# A minibinder and its interface with ribosome-binding factor A

We began with a 70-residue helical minibinder, modelled against the strands and neighbouring loops of ribosome-binding factor A from the Patescibacteria group.

The target sequence: MPRDQIHRDERFISALSAAAAQFINRESNRRSLITVTKVHITDGGKTAQIFVSVLPKEQTHAVADFLSRQRQEFLVFLKTQARLHTVPRVTFLPDPDMGESVEGNGVT

The starting design: PSLMEMFEMNLRDLRGMLPPKSADRVEKVLIKYLREGEITEEDIETLRDNVPQFLHFSVIKIIRIAERIN

A model of the two together, with the target as the first chain:
């Protein structure tokens, strides 16, 4: 049972990552390189955070915002191309490793 | 391994997955980035033209290592 659940979780994450990469490839322009760096599944599989890295890194937030505006098109893509039975609520986020920090200078 | 060793190892792995001429073009961009910290629109086009989508993660990984070196 645990081994079967591990394989299902890995398969779901892999499918979601692959679908995101395919969708991004169709929507991207030639002025940036965009990749999915990680996917976090939460809420029992109902919510997915899809993290992206962008080159040049200055475009990361704009790309994440664009992908979020395309959320409905992405959900249709998931159902039709990725054949997912349950489509999670998806959020596109910048990968924090791009030097983007949520910690501002509010400590001072 | 050191960050430079990680850069070299990841670059070697990426090169092995590309046609030789594409690998050379990609390496030039990545080495330039390591040395200068600069990536132009032309460099990005070179990466997109020579690296298939499923390897774009590998490119970004190398870039991030280079940023940590500098």
């Amino acid at each position: 049972m645990p081994r079967d659940q591990i394989h299902r979780d890995e398969r779901f994450i892999s499918a979601l990552s692959a679908a995101a990469a395919q969708f991004i490839n169709r929507e991207s322009n030639r002025r940036s390189l965009i990749t999915v760096t990680k996917v976090h599944i939460t809420d029992g599989g109902k919510t997915a955070q899809i993290f992206v890295s962008v080159l040049p890194k200055e475009q990361t937030h704009a790309v994440a915002d664009f992908l979020s505006r395309q959320r409905q098109e992405f959900l249709v893509f998931l159902k039709t191309q990725a054949r997912l039975h349950t489509v999670p609520r998806v959020t596109f986020l910048p990968d924090p490793d791009m030097g983007e920090s949520v910690e501002g200078n509010g400590v001072t | 391994p050191s960050l430079m060793e990680m850069f070299e190892m990841n670059l070697r792995d990426l090169r092995g997955m590309l046609p030789p001429k594409s690998a050379d073009r990609v390496e030039k961009v990545l080495i330039k980035y390591l040395r200068e910290g600069e990536i132009t629109e032309e460099d990005i086009e070179t990466l997109r033209d020579n690296v298939p989508q499923f390897l774009h993660f590998s490119v970004i990984k190398i870039i991030r290592i280079a940023e940590r070196i500098n």

Nothing here was measured at the bench: every structure was predicted, and every outcome was computed from those predictions.

The binder sat mainly on its third and fourth helices. From helix 3, Ile44 lay among the target's Arg31, Ser32, Leu55 and Pro56, while Asp49 made a salt bridge with target Arg30. From helix 4, His56, Val59 and Ile60 gathered around target Leu33, and Arg64 hydrogen-bonded to target Ser53. Each candidate carried one substitution in the binder and was compared with the best design up to that point, which I'll call the parent.

## Along helix 4

We start with Ile63→Lys, at an isoleucine that rested against target Leu55. With this substitution made, the parent was predicted to be the better binder. The candidate could not be placed reliably on the target, so there were no new contacts to read. A charged amine was probably a poor neighbour for the nonpolar leucine.

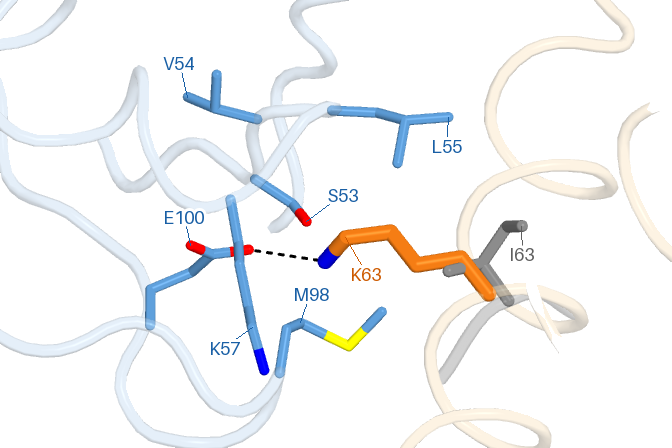
Ile63→Lys, with the old side chain in gray, the new one in orange, and target residues including Leu55, Lys57 and Met98 in blue. The close-ups each come from a single predicted structure, whose polar contacts are dashed; the description keeps to bonds found in a majority of the models.

Glu67→Gln changed a residue that only grazed target Lys57. For this candidate, binding was expected to be weaker than the parent's. Glutamine grazed the same lysine, and binder Arg64 even gained bonds to the target's Glu100 and Met98 backbone. The contacts did not explain the drop, though losing a negative charge near a lysine may have mattered.

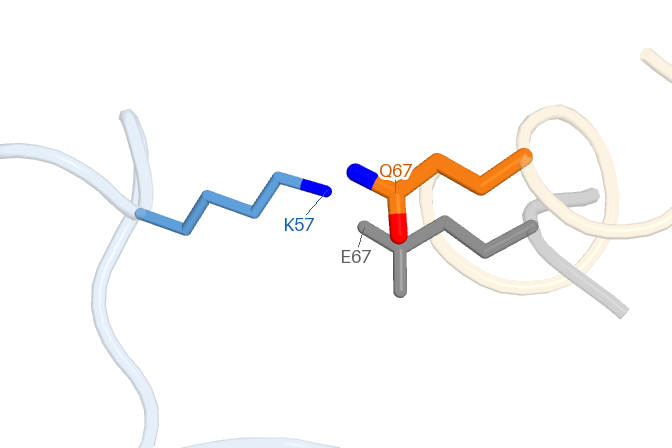
Glu67→Gln beside target Lys57.

His56→Gln replaced a ring that lay against target Leu33. Introducing it was predicted to leave binding about intact, and the parent stayed. Glutamine kept the leucine contact, which suggested that the histidine ring itself was dispensable.

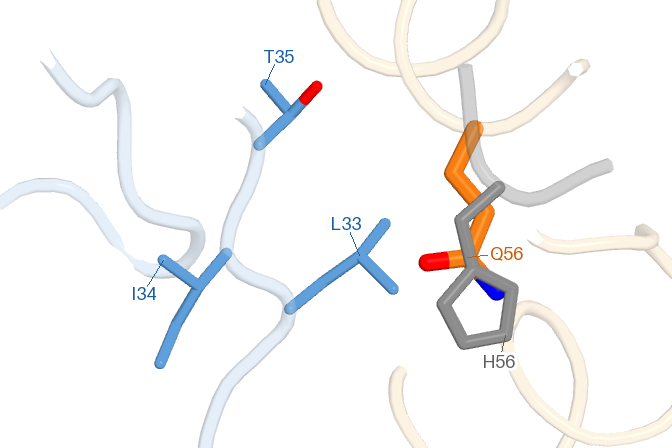
His56→Gln with target Leu33, Ile34 and Thr35.

## The isoleucines at the centre

Ile44→Gln took us to helix 3, where the isoleucine touched target Arg31 and Ser32 as well as Leu55 and Pro56. Predicted binding was greatly diminished. No dependable arrangement of the complex emerged. The isoleucine had spanned separate stretches of the target chain, and a polar amide was probably ill suited to that sheltered spot.

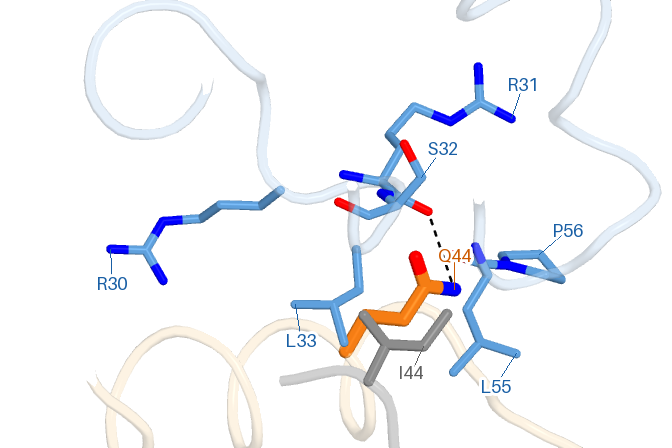
Ile44→Gln among target Arg31, Ser32, Leu55 and Pro56.

Ile44→Trp put a large aromatic side chain in place of that same spanning isoleucine. Taken alone, it was modelled as binding far less tightly than the parent. Again the binder's position was uncertain. Hydrophobicity apparently was not enough, and the rigid indole may have been too big for the space.

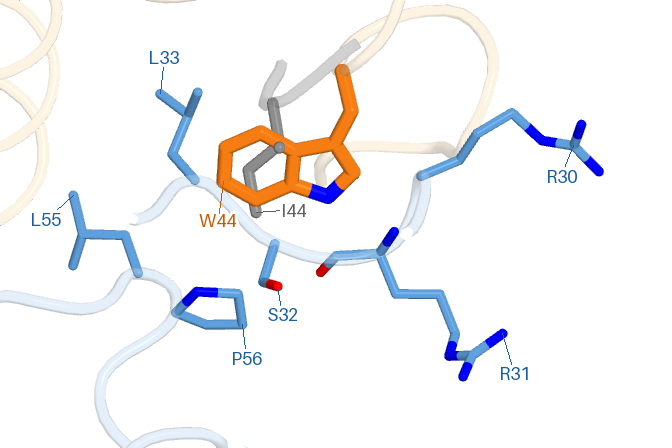
Ile44→Trp with target Arg30 through Leu33, Leu55 and Pro56.

Ile44→Arg brought a long, charged side chain to that site between target Arg31 and Leu55. The computed verdict was a setback, though a smaller one than with glutamine or tryptophan. This complex could not be modelled with confidence either. Positive charge near target Arg30 and Arg31 may have hurt, but together the substitutions pointed to a need for something compact and nonpolar.

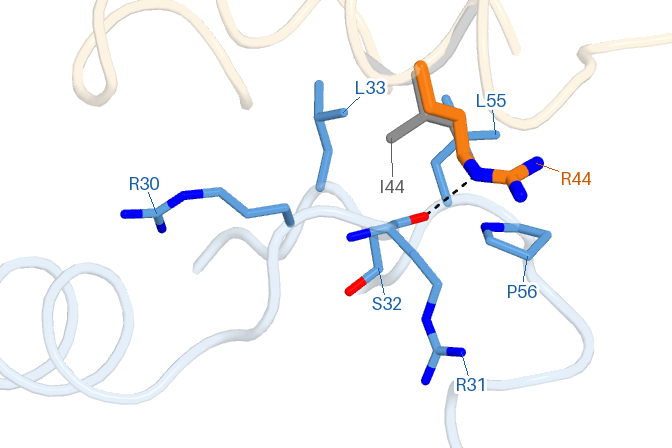
Ile44→Arg near target Arg30, Arg31, Leu55 and Pro56.

Ile60→Gly removed a helix 4 side chain that touched target Leu33, Thr35 and Ser53. Once it was gone, the parent came out as the better predicted binder, and the candidate had no trustworthy placement. Glycine offers almost nothing for packing and tends to loosen helices, so either effect could have contributed.

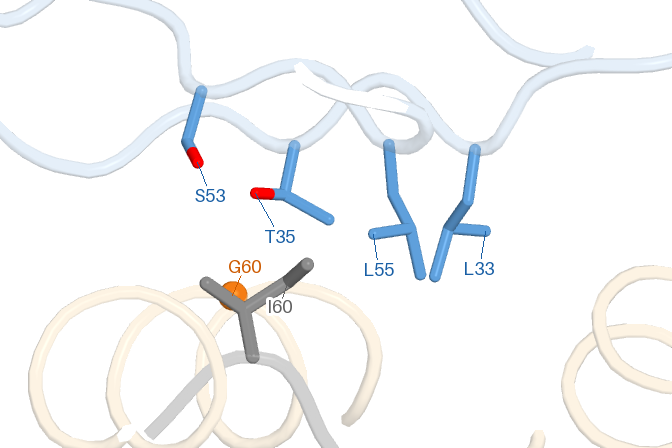
Ile60→Gly facing target Leu33, Thr35, Ser53 and Leu55.

## The target's Thr35 strand and the loop before it

Phe57→Tyr added a hydroxyl to a ring that leaned on target Thr37. For this candidate, binding was expected to be far stronger than the parent's, and it became the new parent. Tyr57 touched target Thr35 and Met98 as well as Thr37, and its backbone hydrogen-bonded to Thr35. Elsewhere, binder Gln53 bonded to the backbone of target Ile34, and binder Ile60 reached target Val54. A ring with a polar tip may have suited this threonine-rich surface and let the whole helix settle more closely.

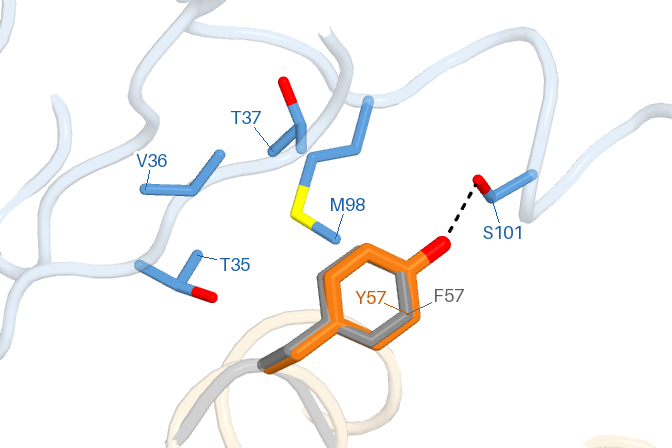
Phe57→Tyr, with the old binder laid onto the new pose, near target Thr35, Thr37 and Met98.

Next came Arg48→Tyr. In the new parent, the arginine hydrogen-bonded to target Ser28 and the backbones of Asn29 and Ser32, while lying against target Arg30. Introducing tyrosine was predicted to raise binding, so it was carried forward alongside Tyr57. It kept the bonds to Ser28 and Ser32 and the contact with Arg30, and added packing against target Ser32 and Leu33. The likely advantage was a broad ring that could still hydrogen-bond, without bringing positive charge to an already positive loop.

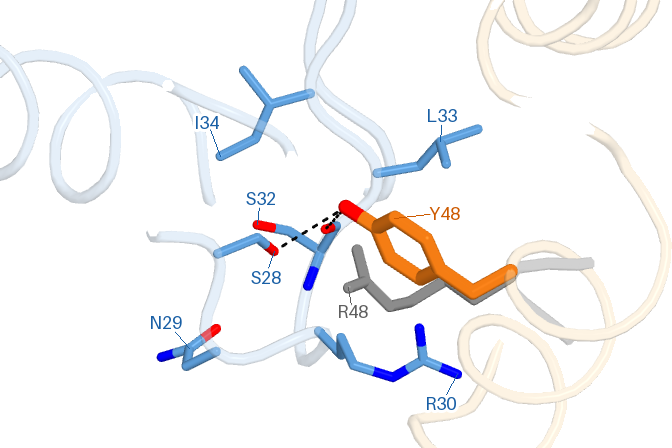
Arg48→Tyr with target Ser28, Arg30, Ser32 and Leu33.

## Around the target's Leu33 and Arg31

His56→Tyr enlarged a ring that, in this parent, touched target Leu33 and Thr35. Computed binding was essentially unaffected, and histidine was retained. Tyrosine kept only the Leu33 contact, so its extra size seemed to find little use.

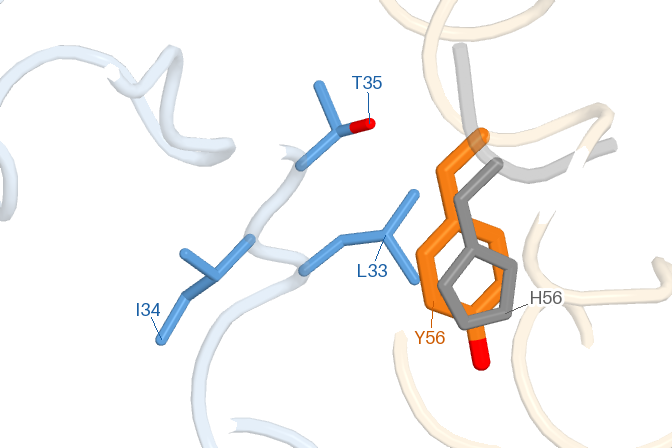
His56→Tyr beside target Leu33, Ile34 and Thr35.

Val59→Ile added one carbon to another side chain resting on target Leu33. On its own, it gave a candidate predicted to bind about as tightly as the parent, which we kept. Isoleucine met the same leucine and nothing new, suggesting room for a small addition but no reward for it.

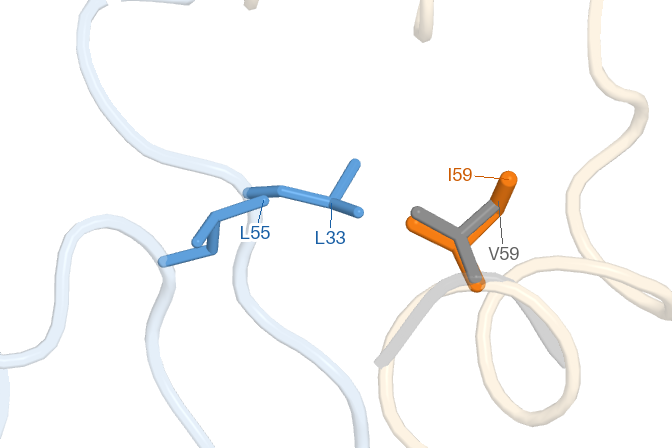
Val59→Ile with target Leu33 and Leu55.

Val59→Tyr put an aromatic ring at that same contact with target Leu33. In the prediction, this was a large setback. Tyrosine still touched the leucine, but binder Ile39 and Ile44 both lost target Leu55, and binder Tyr48 lost its packing against target Ser32. A few contacts formed elsewhere, yet the ring seemed to have wedged the binder out of position. Notice that a residue could keep its own partner while its neighbours lost theirs.

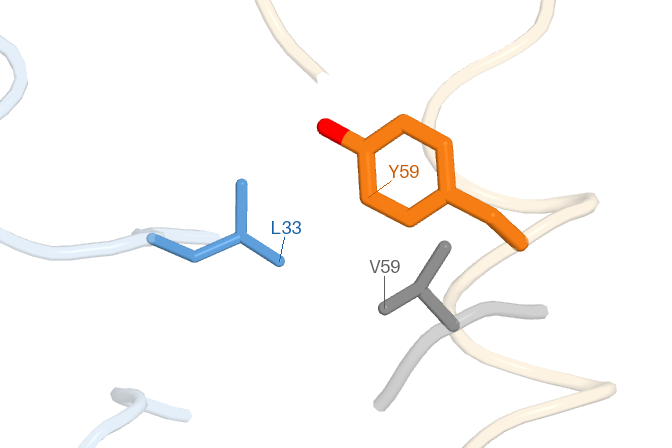
Val59→Tyr beside target Leu33.

Glu41→Gln neutralised a helix 3 residue that lay along target Arg31. With this substitution, the parent was matched as a predicted binder and remained in place. Glutamine kept that contact and added a hydrogen bond to the backbone of target Arg30. Perhaps the new bond offset the lost charge, or perhaps neither counted for much here.

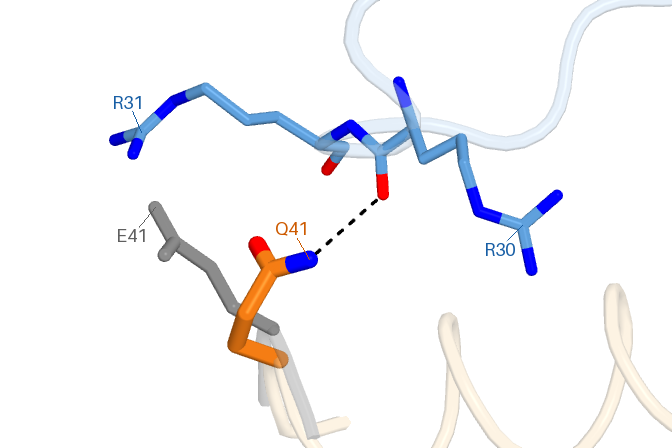
Glu41→Gln with target Arg30 and Arg31.

## Helix 4 and the target's Leu55, Lys57 and Met98

Glu67→Tyr replaced a glutamate that by now formed a salt bridge with target Lys57. Binding was expected to be weaker than the parent's. Tyrosine found no lasting partner, and binder Arg64 gave up bonds to the target's Val54, Met98 and Glu100 while gaining a salt bridge to Asp95. Both glutamine and tyrosine had removed the acid at position 67, so its attraction to the lysine was a plausible common factor.

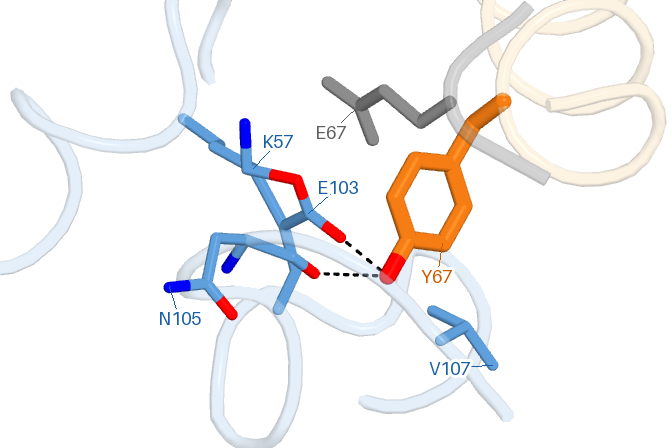
Glu67→Tyr with target Lys57, Glu103, Asn105 and Val107.

Arg64→Ile changed a residue that hydrogen-bonded to target Ser53 and the backbones of Val54 and Met98. The arginine also lay against Met98 and paired with target Glu100, though it sat close to the like charge of target Lys57. Introducing isoleucine was predicted to lower binding. It touched target Met98 and Val102, but those nonpolar contacts apparently could not replace the polar network.

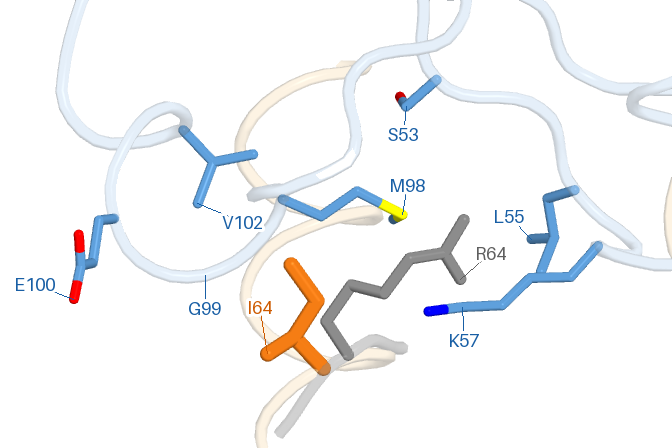
Arg64→Ile among target Ser53, Lys57, Met98, Glu100 and Val102.

Arg64→Glu reversed the charge of that same arginine, with its bonds to target Ser53, Val54, Met98 and Glu100 and its closeness to Lys57. Modelled binding was diminished. Glutamate only brushed target Asp97 and Met98. It was shorter, could not donate hydrogen bonds as arginine did, and faced acidic neighbours. As with isoleucine, losing arginine's reach and donor groups was the likely cost.

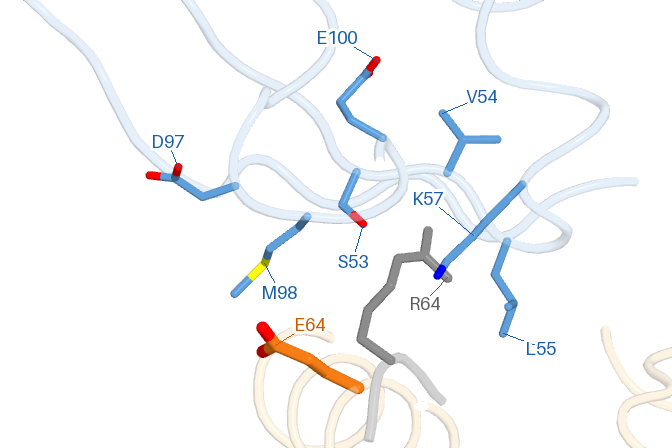
Arg64→Glu with target Ser53, Lys57, Asp97, Met98 and Glu100.

Ile63→Ala shortened the side chain that rested on target Leu55. Taken alone, this substitution was predicted to make binding tighter, and the candidate became the parent. Alanine still touched the leucine. Binder Tyr33 now reached it too, binder Leu47 met target Leu33, and the backbone of binder Tyr57 regained its hydrogen bond to target Thr35, although binder Arg64 lost its bonds to target Met98 and Glu100. A small, helix-friendly residue probably let the surfaces draw closer, which the long, charged lysine tried earlier would not have done.

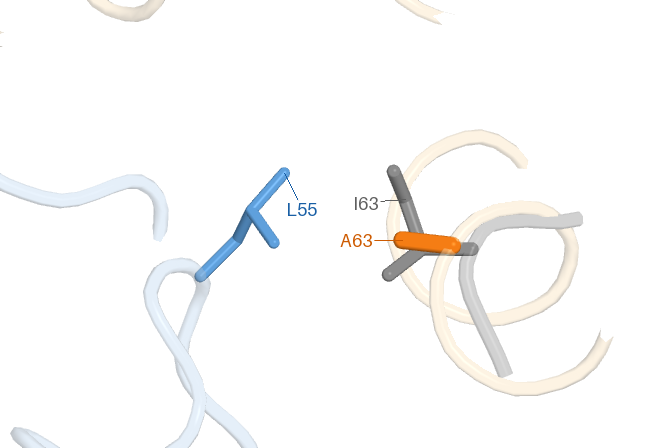
Ile63→Ala beside target Leu55.

## The edges of the helix 4 face

His56→Tyr was tried again on the parent carrying Ala63, where histidine touched target Leu33. The predicted result was a neutral change, and it was not adopted. Tyrosine made the same contact. Together with the earlier glutamine, this suggested a position that accepted quite different side chains.

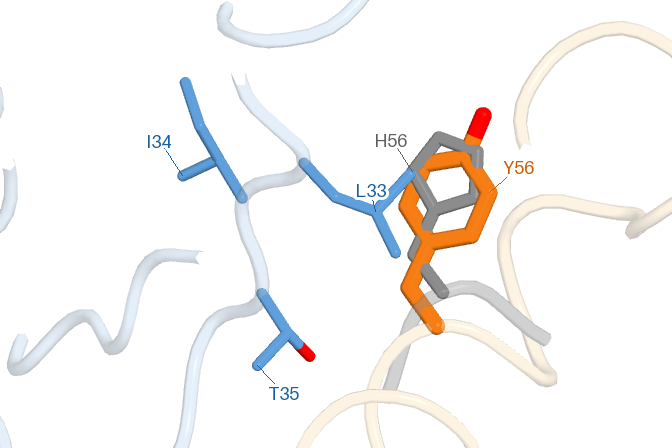
His56→Tyr with target Leu33, Ile34 and Thr35.

Arg68→Val changed a residue with no consistent contact on the target. With valine in place, the candidate was predicted to match the parent, so arginine stayed. Valine found no stable partner either, and the position most likely lay outside the working interface.

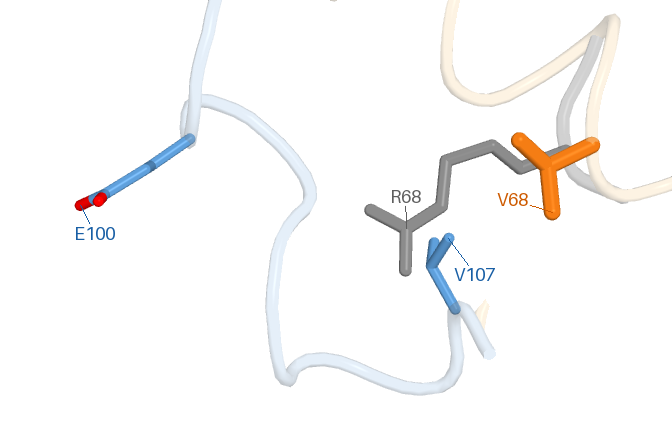
Arg68→Val with target Glu100 and Val107.

## The interface as a whole

The best design overall carried Phe57→Tyr, Arg48→Tyr and Ile63→Ala. It ranked far above the start in predicted binding, and its interface was modelled with confidence.

Its sequence: PSLMEMFEMNLRDLRGMLPPKSADRVEKVLIKYLREGEITEEDIETLYDNVPQFLHYSVIKIARIAERIN

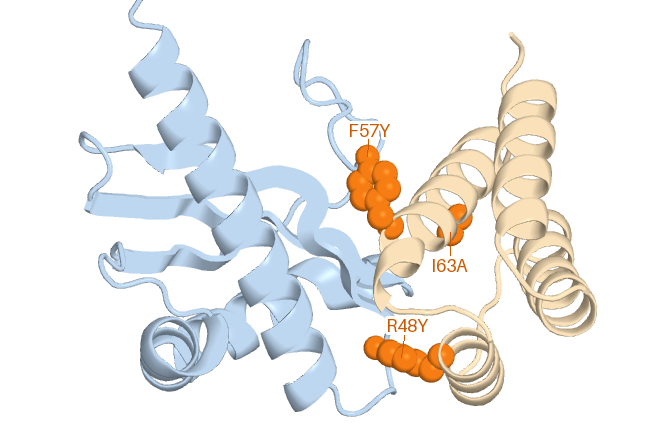
The whole final complex, with the target in pale blue, the binder in pale orange and the side chains that differ from the start as orange spheres.

So what did this target want from a binder? At the centre, the predictions favored closely fitted nonpolar side chains around target Leu33 and Leu55. That meant isoleucine at binder positions 44 and 60, valine or isoleucine at 59, and a small alanine at 63. Flanking that centre, they favored tyrosine at 57, over target Thr35, Thr37 and Met98, and tyrosine at 48, where it could both pack and hydrogen-bond against the target's Ser28 to Ser32 loop.

Further along helix 4, they favored arginine at 64, a long hydrogen-bond donor reaching target Ser53 and the nearby backbone, and glutamate at 67, near target Lys57. Binder positions 41, 56 and 68 tolerated the substitutions tried. The predictions argued against polar, charged or oversized residues at 44, a bulky ring at 59, glycine at 60, lysine at 63, and giving up the charged residues at 64 and 67.